# Tuning a minibinder against a gamma-glutamylcyclotransferase family protein

The target is a gamma-glutamylcyclotransferase family protein from Verrucomicrobiales, or possibly one domain of it: MRLFVYGTLKRGLCNHGWMAGQQFIAEARTAPEYRMVDCGGYPGMFAVKLGGVSILGEIWEVDEAGRQKLDILEDVEGGEYALEPVQLMDDNDAAATDGVMEPVYTYIYKWTVVRMPDAGTDWRT

The starting design is a 79-residue minibinder: SEPLWQAVARLAGMSEAEGREAARQILEEIRGQTEDKFTFNVPISKNYNLRVEFERNPKTGESVIRVTRKLKRGVKEDN

The site consists mostly of target loops. Binder T39, N41 and R51 gather around target W111, while binder E29 and F40 cover target T112, V114 and R115. A binder loop carrying K72 and R73 reaches target G40, Y42 and the acidic E74.

Every structure and change in binding described here is computed rather than measured. Each variant is built from and compared with the parent, meaning the best design so far.

## Variant 1: K72T

Binder K72 hydrogen bonds to the backbone of target G40. Upon K72T, the complex is predicted to form less readily, and the parent stays.

The variant has no reliable modelled pose. Threonine may simply be too short to reach the backbone as lysine does.

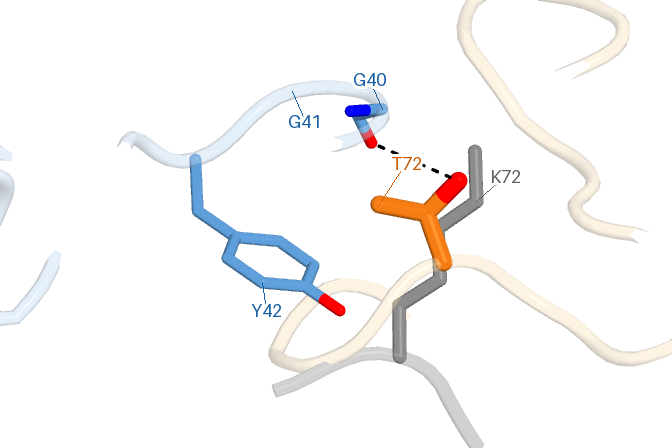
Binder K72T, with the old side chain in gray, the new one in orange, and target G40, G41 and Y42 in blue. Throughout, dashed lines are the polar contacts of just the one model drawn; only those that persist from model to model count as bonds in the text.

## Variant 2: R51K and R73K

Binder R51, on strand 2, forms a salt bridge with target D75 and rests on W111. Binder R73 hydrogen bonds to target T8, lies against Y42 and Y81, and pairs with E74. Changing both to lysine leaves a far stronger predicted binder, which becomes the parent.

K51 keeps only the W111 contact. K73 retains the salt bridge and sits against target Y42, L73 and E74. Elsewhere, binder K70 gains salt bridges to target D75 and E80, and binder N41 gains a hydrogen bond to E80. The smaller cations may let neighbouring residues settle onto this acidic patch, though neither mutation can be credited alone.

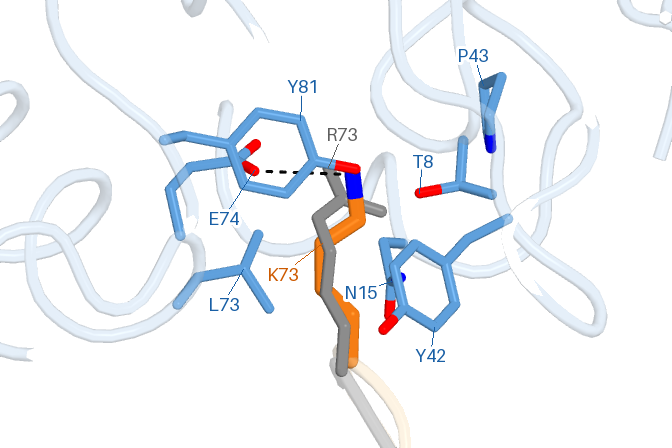
Binder R73K among target T8, Y42, L73, E74 and Y81.

## Variant 3: Q25L and F40D

Binder Q25, on helix 2, grazes target R115, while F40, on strand 1, covers target T112 and V114. With Q25L and F40D, predicted affinity declines steeply, and the pair is dropped.

L25 makes no lasting contact. D40 touches T112 and pairs with R115, but both it and binder E29 lose V114. A new salt bridge seems a poor exchange for nonpolar packing here, although Q25L may share the blame.

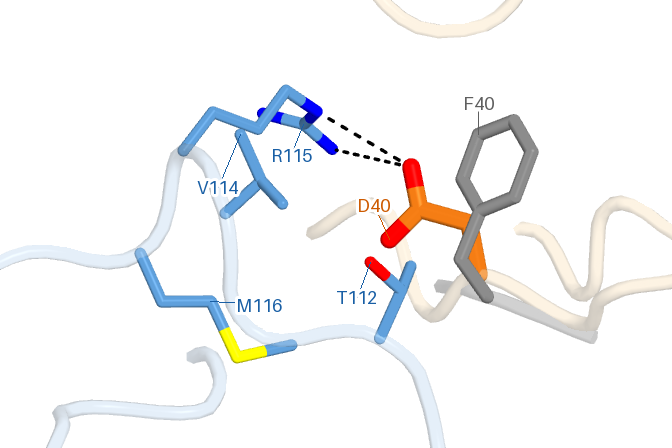
Binder F40D beside target T112, V114, R115 and M116.

## Variant 4: T39M and G74L

Binder T39, on strand 1, leans on target W111 and shares a backbone hydrogen bond with T112. Binder loop residue G74 brushes target N15 and L73. Upon T39M and G74L, the complex is expected to form far less readily, so neither is kept.

No dependable pose emerges. Both mutations add bulk, and either could crowd the interface.

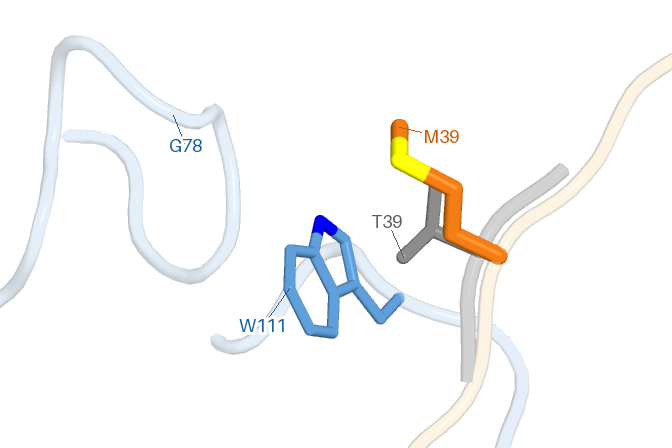
Binder T39M with target G78 and W111.

## Variant 5: K72Y and G74Y

In the parent, binder K72 bonds to the backbone of target G40 and lies along G40 and Y42, while G74 skims target N15 and L73. Tyrosine at both positions leaves a far weaker predicted binder, and the parent stands.

The model cannot place this variant with confidence. Large rings may not fit where the loop meets the target.

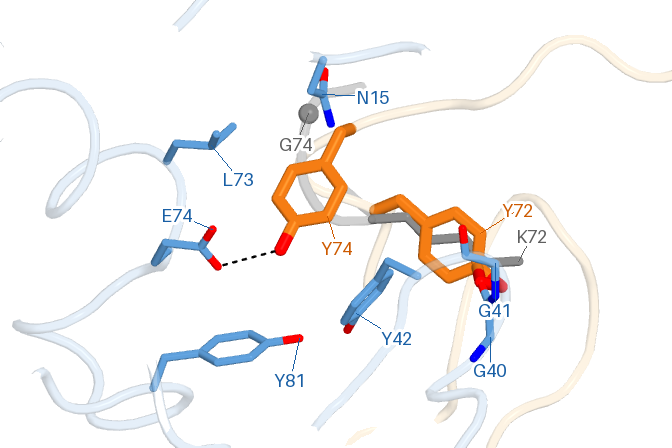
Binder K72Y and G74Y near target N15, G40, Y42 and L73.

## Variant 6: Q33T and K70F

Binder loop residue Q33 lightly touches target T112 and V114. Binder K70, on strand 3, bridges target D75 and E80 and rests on W111. With Q33T and K70F, computed affinity falls below that of the parent, which is retained.

T33 has no stable contact. F70 still meets W111, but the salt bridges vanish, as does the bond from binder N41 to target E80. The lost charge is the likelier cause, though it is not tested alone.

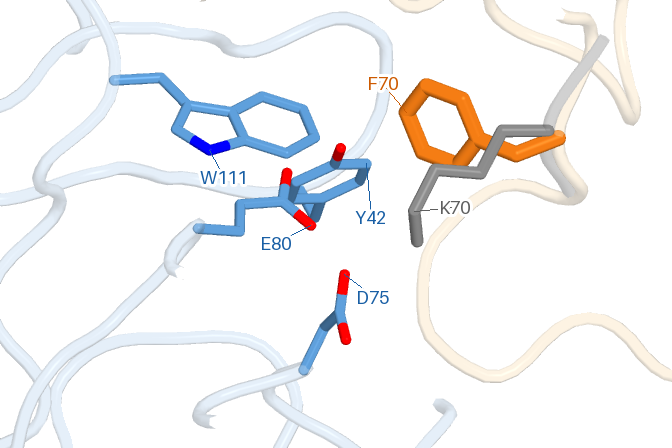
Binder K70F with target Y42, D75, E80 and W111.

## Variant 7: T39L and K73L

Binder T39 contacts target W111 and the T112 backbone, while K73 lies against target Y42 and L73 and pairs with E74. When both become leucine, the complex is predicted to form far less readily, and the variant is set aside.

Its pose is uncertain. Leucine cannot form the salt bridge at position 73, and it may suit the strand less well than the compact, beta-branched threonine at 39.

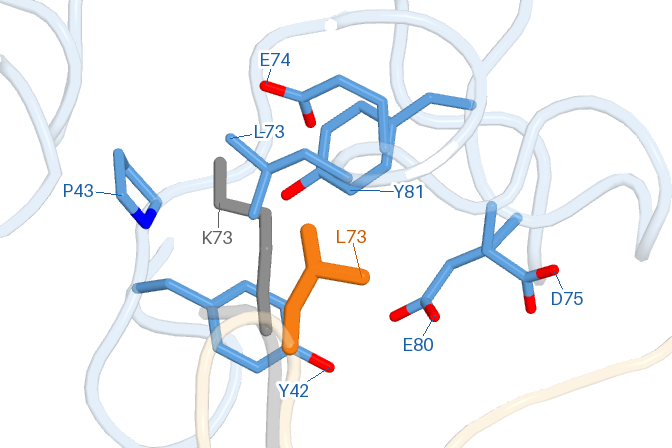
Binder K73L near target Y42, L73, E74 and Y81.

## Variant 8: E29K and N41D

Binder E29, on helix 2, touches target V114 and pairs with R115. Binder N41, on strand 1, hydrogen bonds to target Y42 and E80 and sits on W111. E29K and N41D leave a much weaker binder in the prediction, and neither carries forward.

There is no trustworthy pose to inspect, but repulsion is plausible: K29 would face target R115, and D41 would face target E80.

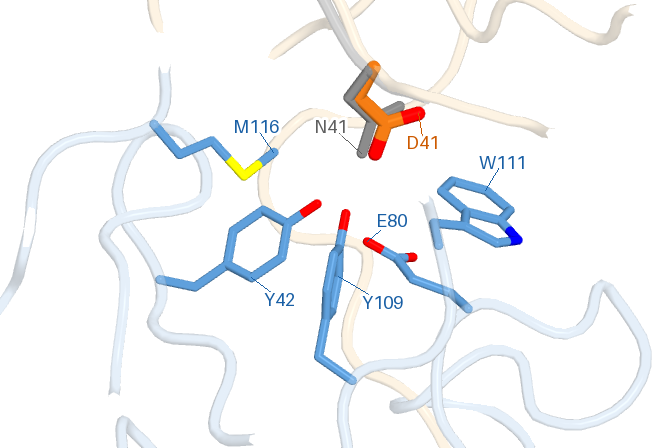
Binder N41D, laid onto the earlier design's pose, with target Y42, E80, Y109 and W111.

## Variant 9: Q25K and G74E

Binder Q25 makes glancing contact with target R115, as G74 does with target N15 and L73. With Q25K and G74E, predicted affinity drops sharply, so the parent stays.

The binding geometry is unresolved. Like charges may again be responsible, with K25 near target R115 and binder E74 near target D75. The loop may also need the small size or flexibility of glycine.

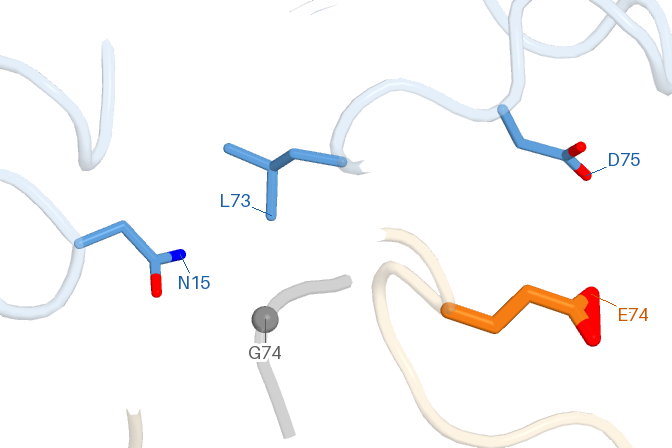
Binder G74E, overlaid on the earlier design's pose, with target N15, L73 and D75.

## Variant 10: K73E

Binder K73 lies against target Y42 and L73 and forms a salt bridge with E74. Upon K73E, the modelled complex forms far less readily, and lysine is kept.

No reliable pose results, but this single mutation shows that the position matters. The reversal probably turns attraction to target E74 into repulsion.

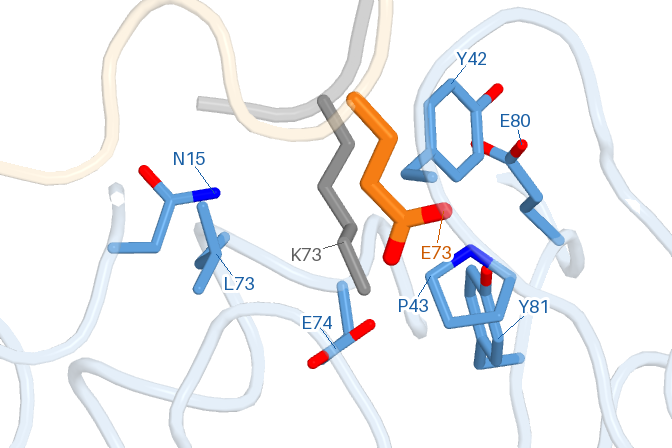
Binder K73E, placed on the earlier design's pose, with target Y42, L73, E74 and E80.

## Variant 11: E29D

Binder E29 rests on target V114 and pairs with R115. E29D leaves a far stronger predicted binder, which becomes the parent.

D29 preserves these contacts with a side chain one methylene shorter. Binder Q25 now settles against R115, and binder N41 adds a hydrogen bond to target Y109. The shorter acid may draw helix 2 closer to the target.

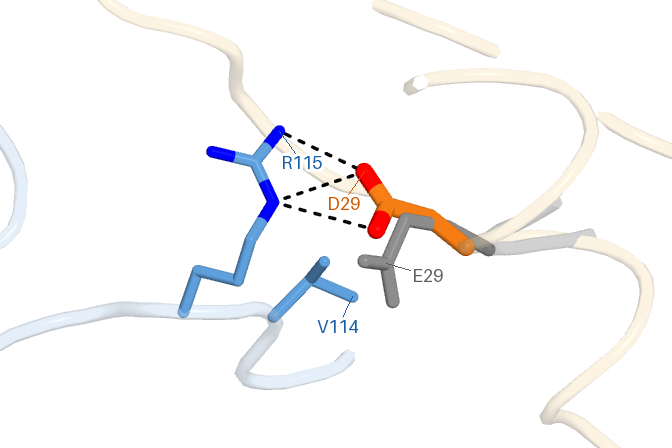
Binder E29D beside target V114 and R115.

## Variant 12: Q6E and N41L

Binder Q6, on helix 1, has no persistent target contact. Binder N41 hydrogen bonds to target Y42, E80 and Y109 and touches W111. With Q6E and N41L, predicted affinity improves, and this variant becomes the parent.

E6 stays off the interface. L41 gives up the hydrogen bonds but keeps W111, and binder K73 gains a backbone hydrogen bond to target N15. Polar groups must shed water to bind, so leucine beside an aromatic ring may be the better bargain. A contribution from Q6E cannot be excluded.

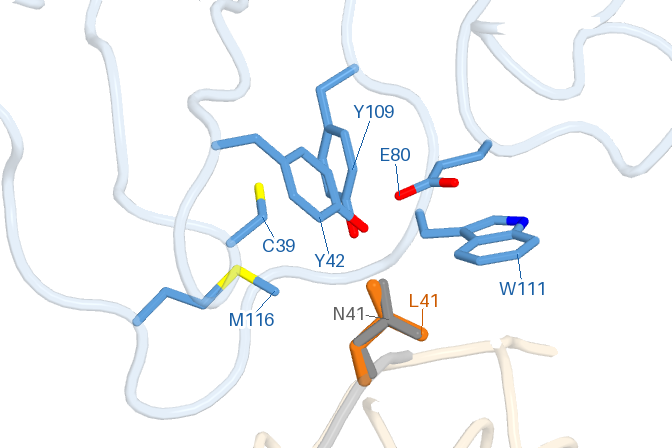
Binder N41L among target Y42, E80, Y109 and W111.

## Variant 13: G19A and N47D

Neither binder G19, on helix 2, nor N47, in a loop, consistently touches the target. G19A and N47D leave an about equally good predicted binder, and the parent is unchanged.

The new residues also lack steady contacts. The bond from binder K73 to target N15 disappears, suggesting that it matters little.

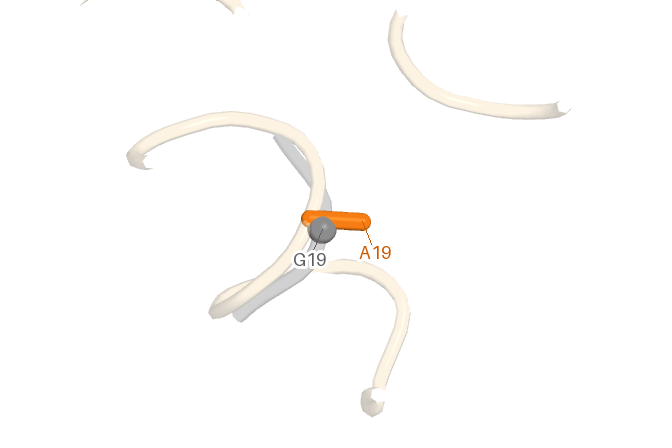
Binder G19A, with no target residue close enough to draw.

## Variant 14: Q25E and F38N

Binder Q25 lies against target R115, and F38, on strand 1, just reaches target T112. Upon Q25E and F38N, the complex is expected to form less readily, and both are discarded.

E25 forms a salt bridge with R115, and N38 hydrogen bonds to T112. Binder L41 adds contact with target C39 and a backbone bond to T112. However, binder D29 trades its R115 salt bridge for a bond to that residue's backbone, and binder K73 releases target N15. The acids may compete for one arginine, or losing phenylalanine may unsettle the strand. New contacts alone do not ensure a better prediction.

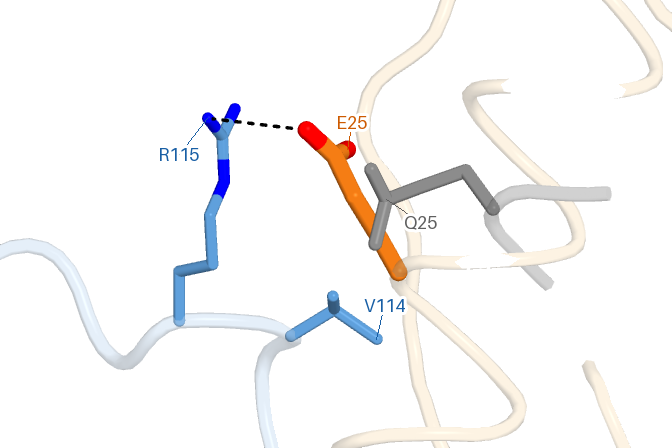
Binder Q25E beside target V114 and R115.

## Variant 15: V42E and K70E

Binder V42, on strand 1, grazes target R115, while K70 pairs with target D75 and E80 and touches W111. With V42E and K70E, computed affinity falls far below that of the parent, which stays.

E42 gains a salt bridge to R115, but E70 puts negative charge beside D75. Binder P43 loses target G40, and binder N49 loses its hydrogen bonds to target C39 and Y42. Repulsion at the acidic patch probably outweighs the new pairing.

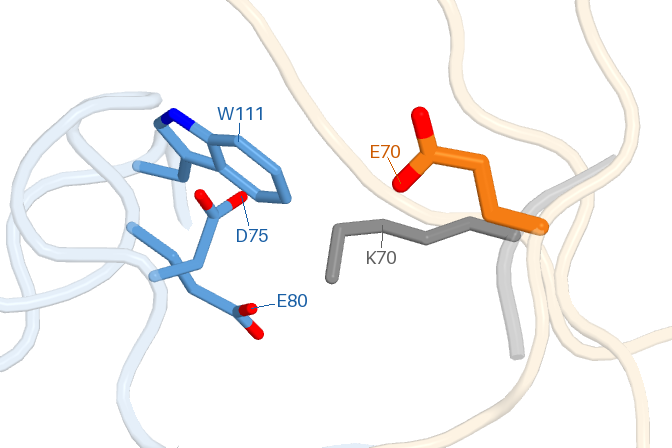
Binder K70E with target D75, E80 and W111.

## Variant 16: D29E and K72I

Binder D29 contacts target V114 and R115, while K72 bonds to the target G40 backbone and lies along G40 and Y42. D29E and K72I leave a far weaker predicted binder, and neither is adopted.

E29 keeps its partners, but I72 retains only Y42. Binder Q25 slips off R115, and binder N49 loses its bond to Y42. Undoing the favourable E29D probably costs something, and the result of K72T suggests that removing this lysine does too.

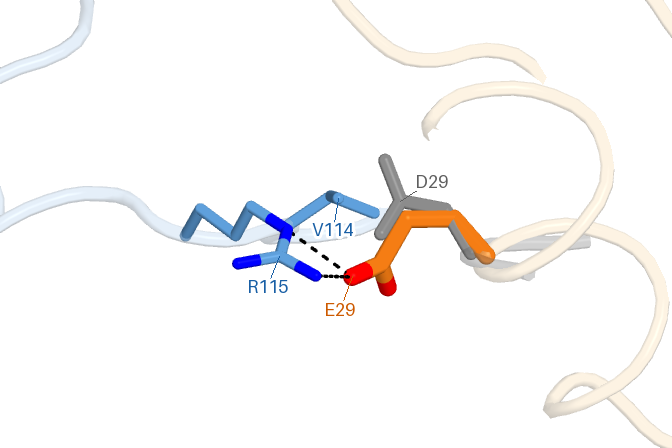
Binder D29E beside target V114 and R115.

## The final design

The best design is variant 12, which carries Q6E, E29D, N41L, R51K and R73K: SEPLWEAVARLAGMSEAEGREAARQILEDIRGQTEDKFTFLVPISKNYNLKVEFERNPKTGESVIRVTRKLKKGVKEDN

It is predicted to bind far better than the start, and its interface is modelled with confidence.

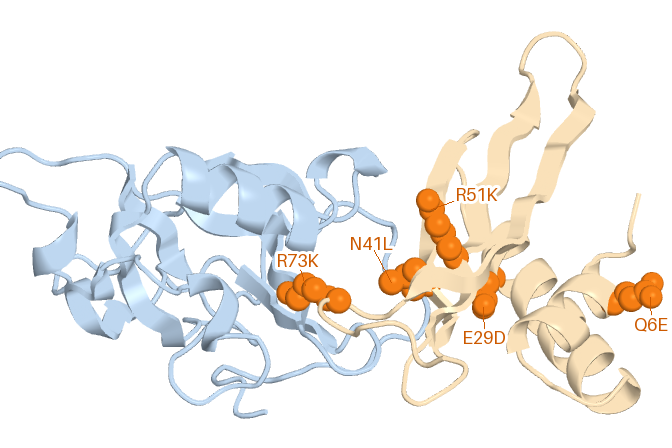
The final complex, with the target in pale blue, the binder in pale orange and the side chains that differ from the start as orange spheres.

## What this target wants from a binder

The predictions favour positive charge facing the target's acidic patch, with binder K70 at target D75 and E80, and binder K73 at target E74. They also favour lysine at binder 72, reaching the backbone of target G40, while binder P43 and N49 hold the same target loop. Across the site, target V114 and R115 are best met by a short acid at binder 29, supported by neutral Q25 and aromatic F40.

Around target W111, the preferred binder has compact T39, whose backbone bonds to target T112, along with nonpolar L41 and the long side chains of K51 and K70. Evidence for these choices comes from paired mutations, so it is less direct than for positions 29, 72 and 73.

The predictions argue against placing like charges together, removing the lysines at binder 70, 72 or 73, or adding an acid near target R115 at the expense of existing contacts. Every variant that enlarges binder T39 or G74 also fares far worse, though always alongside another mutation.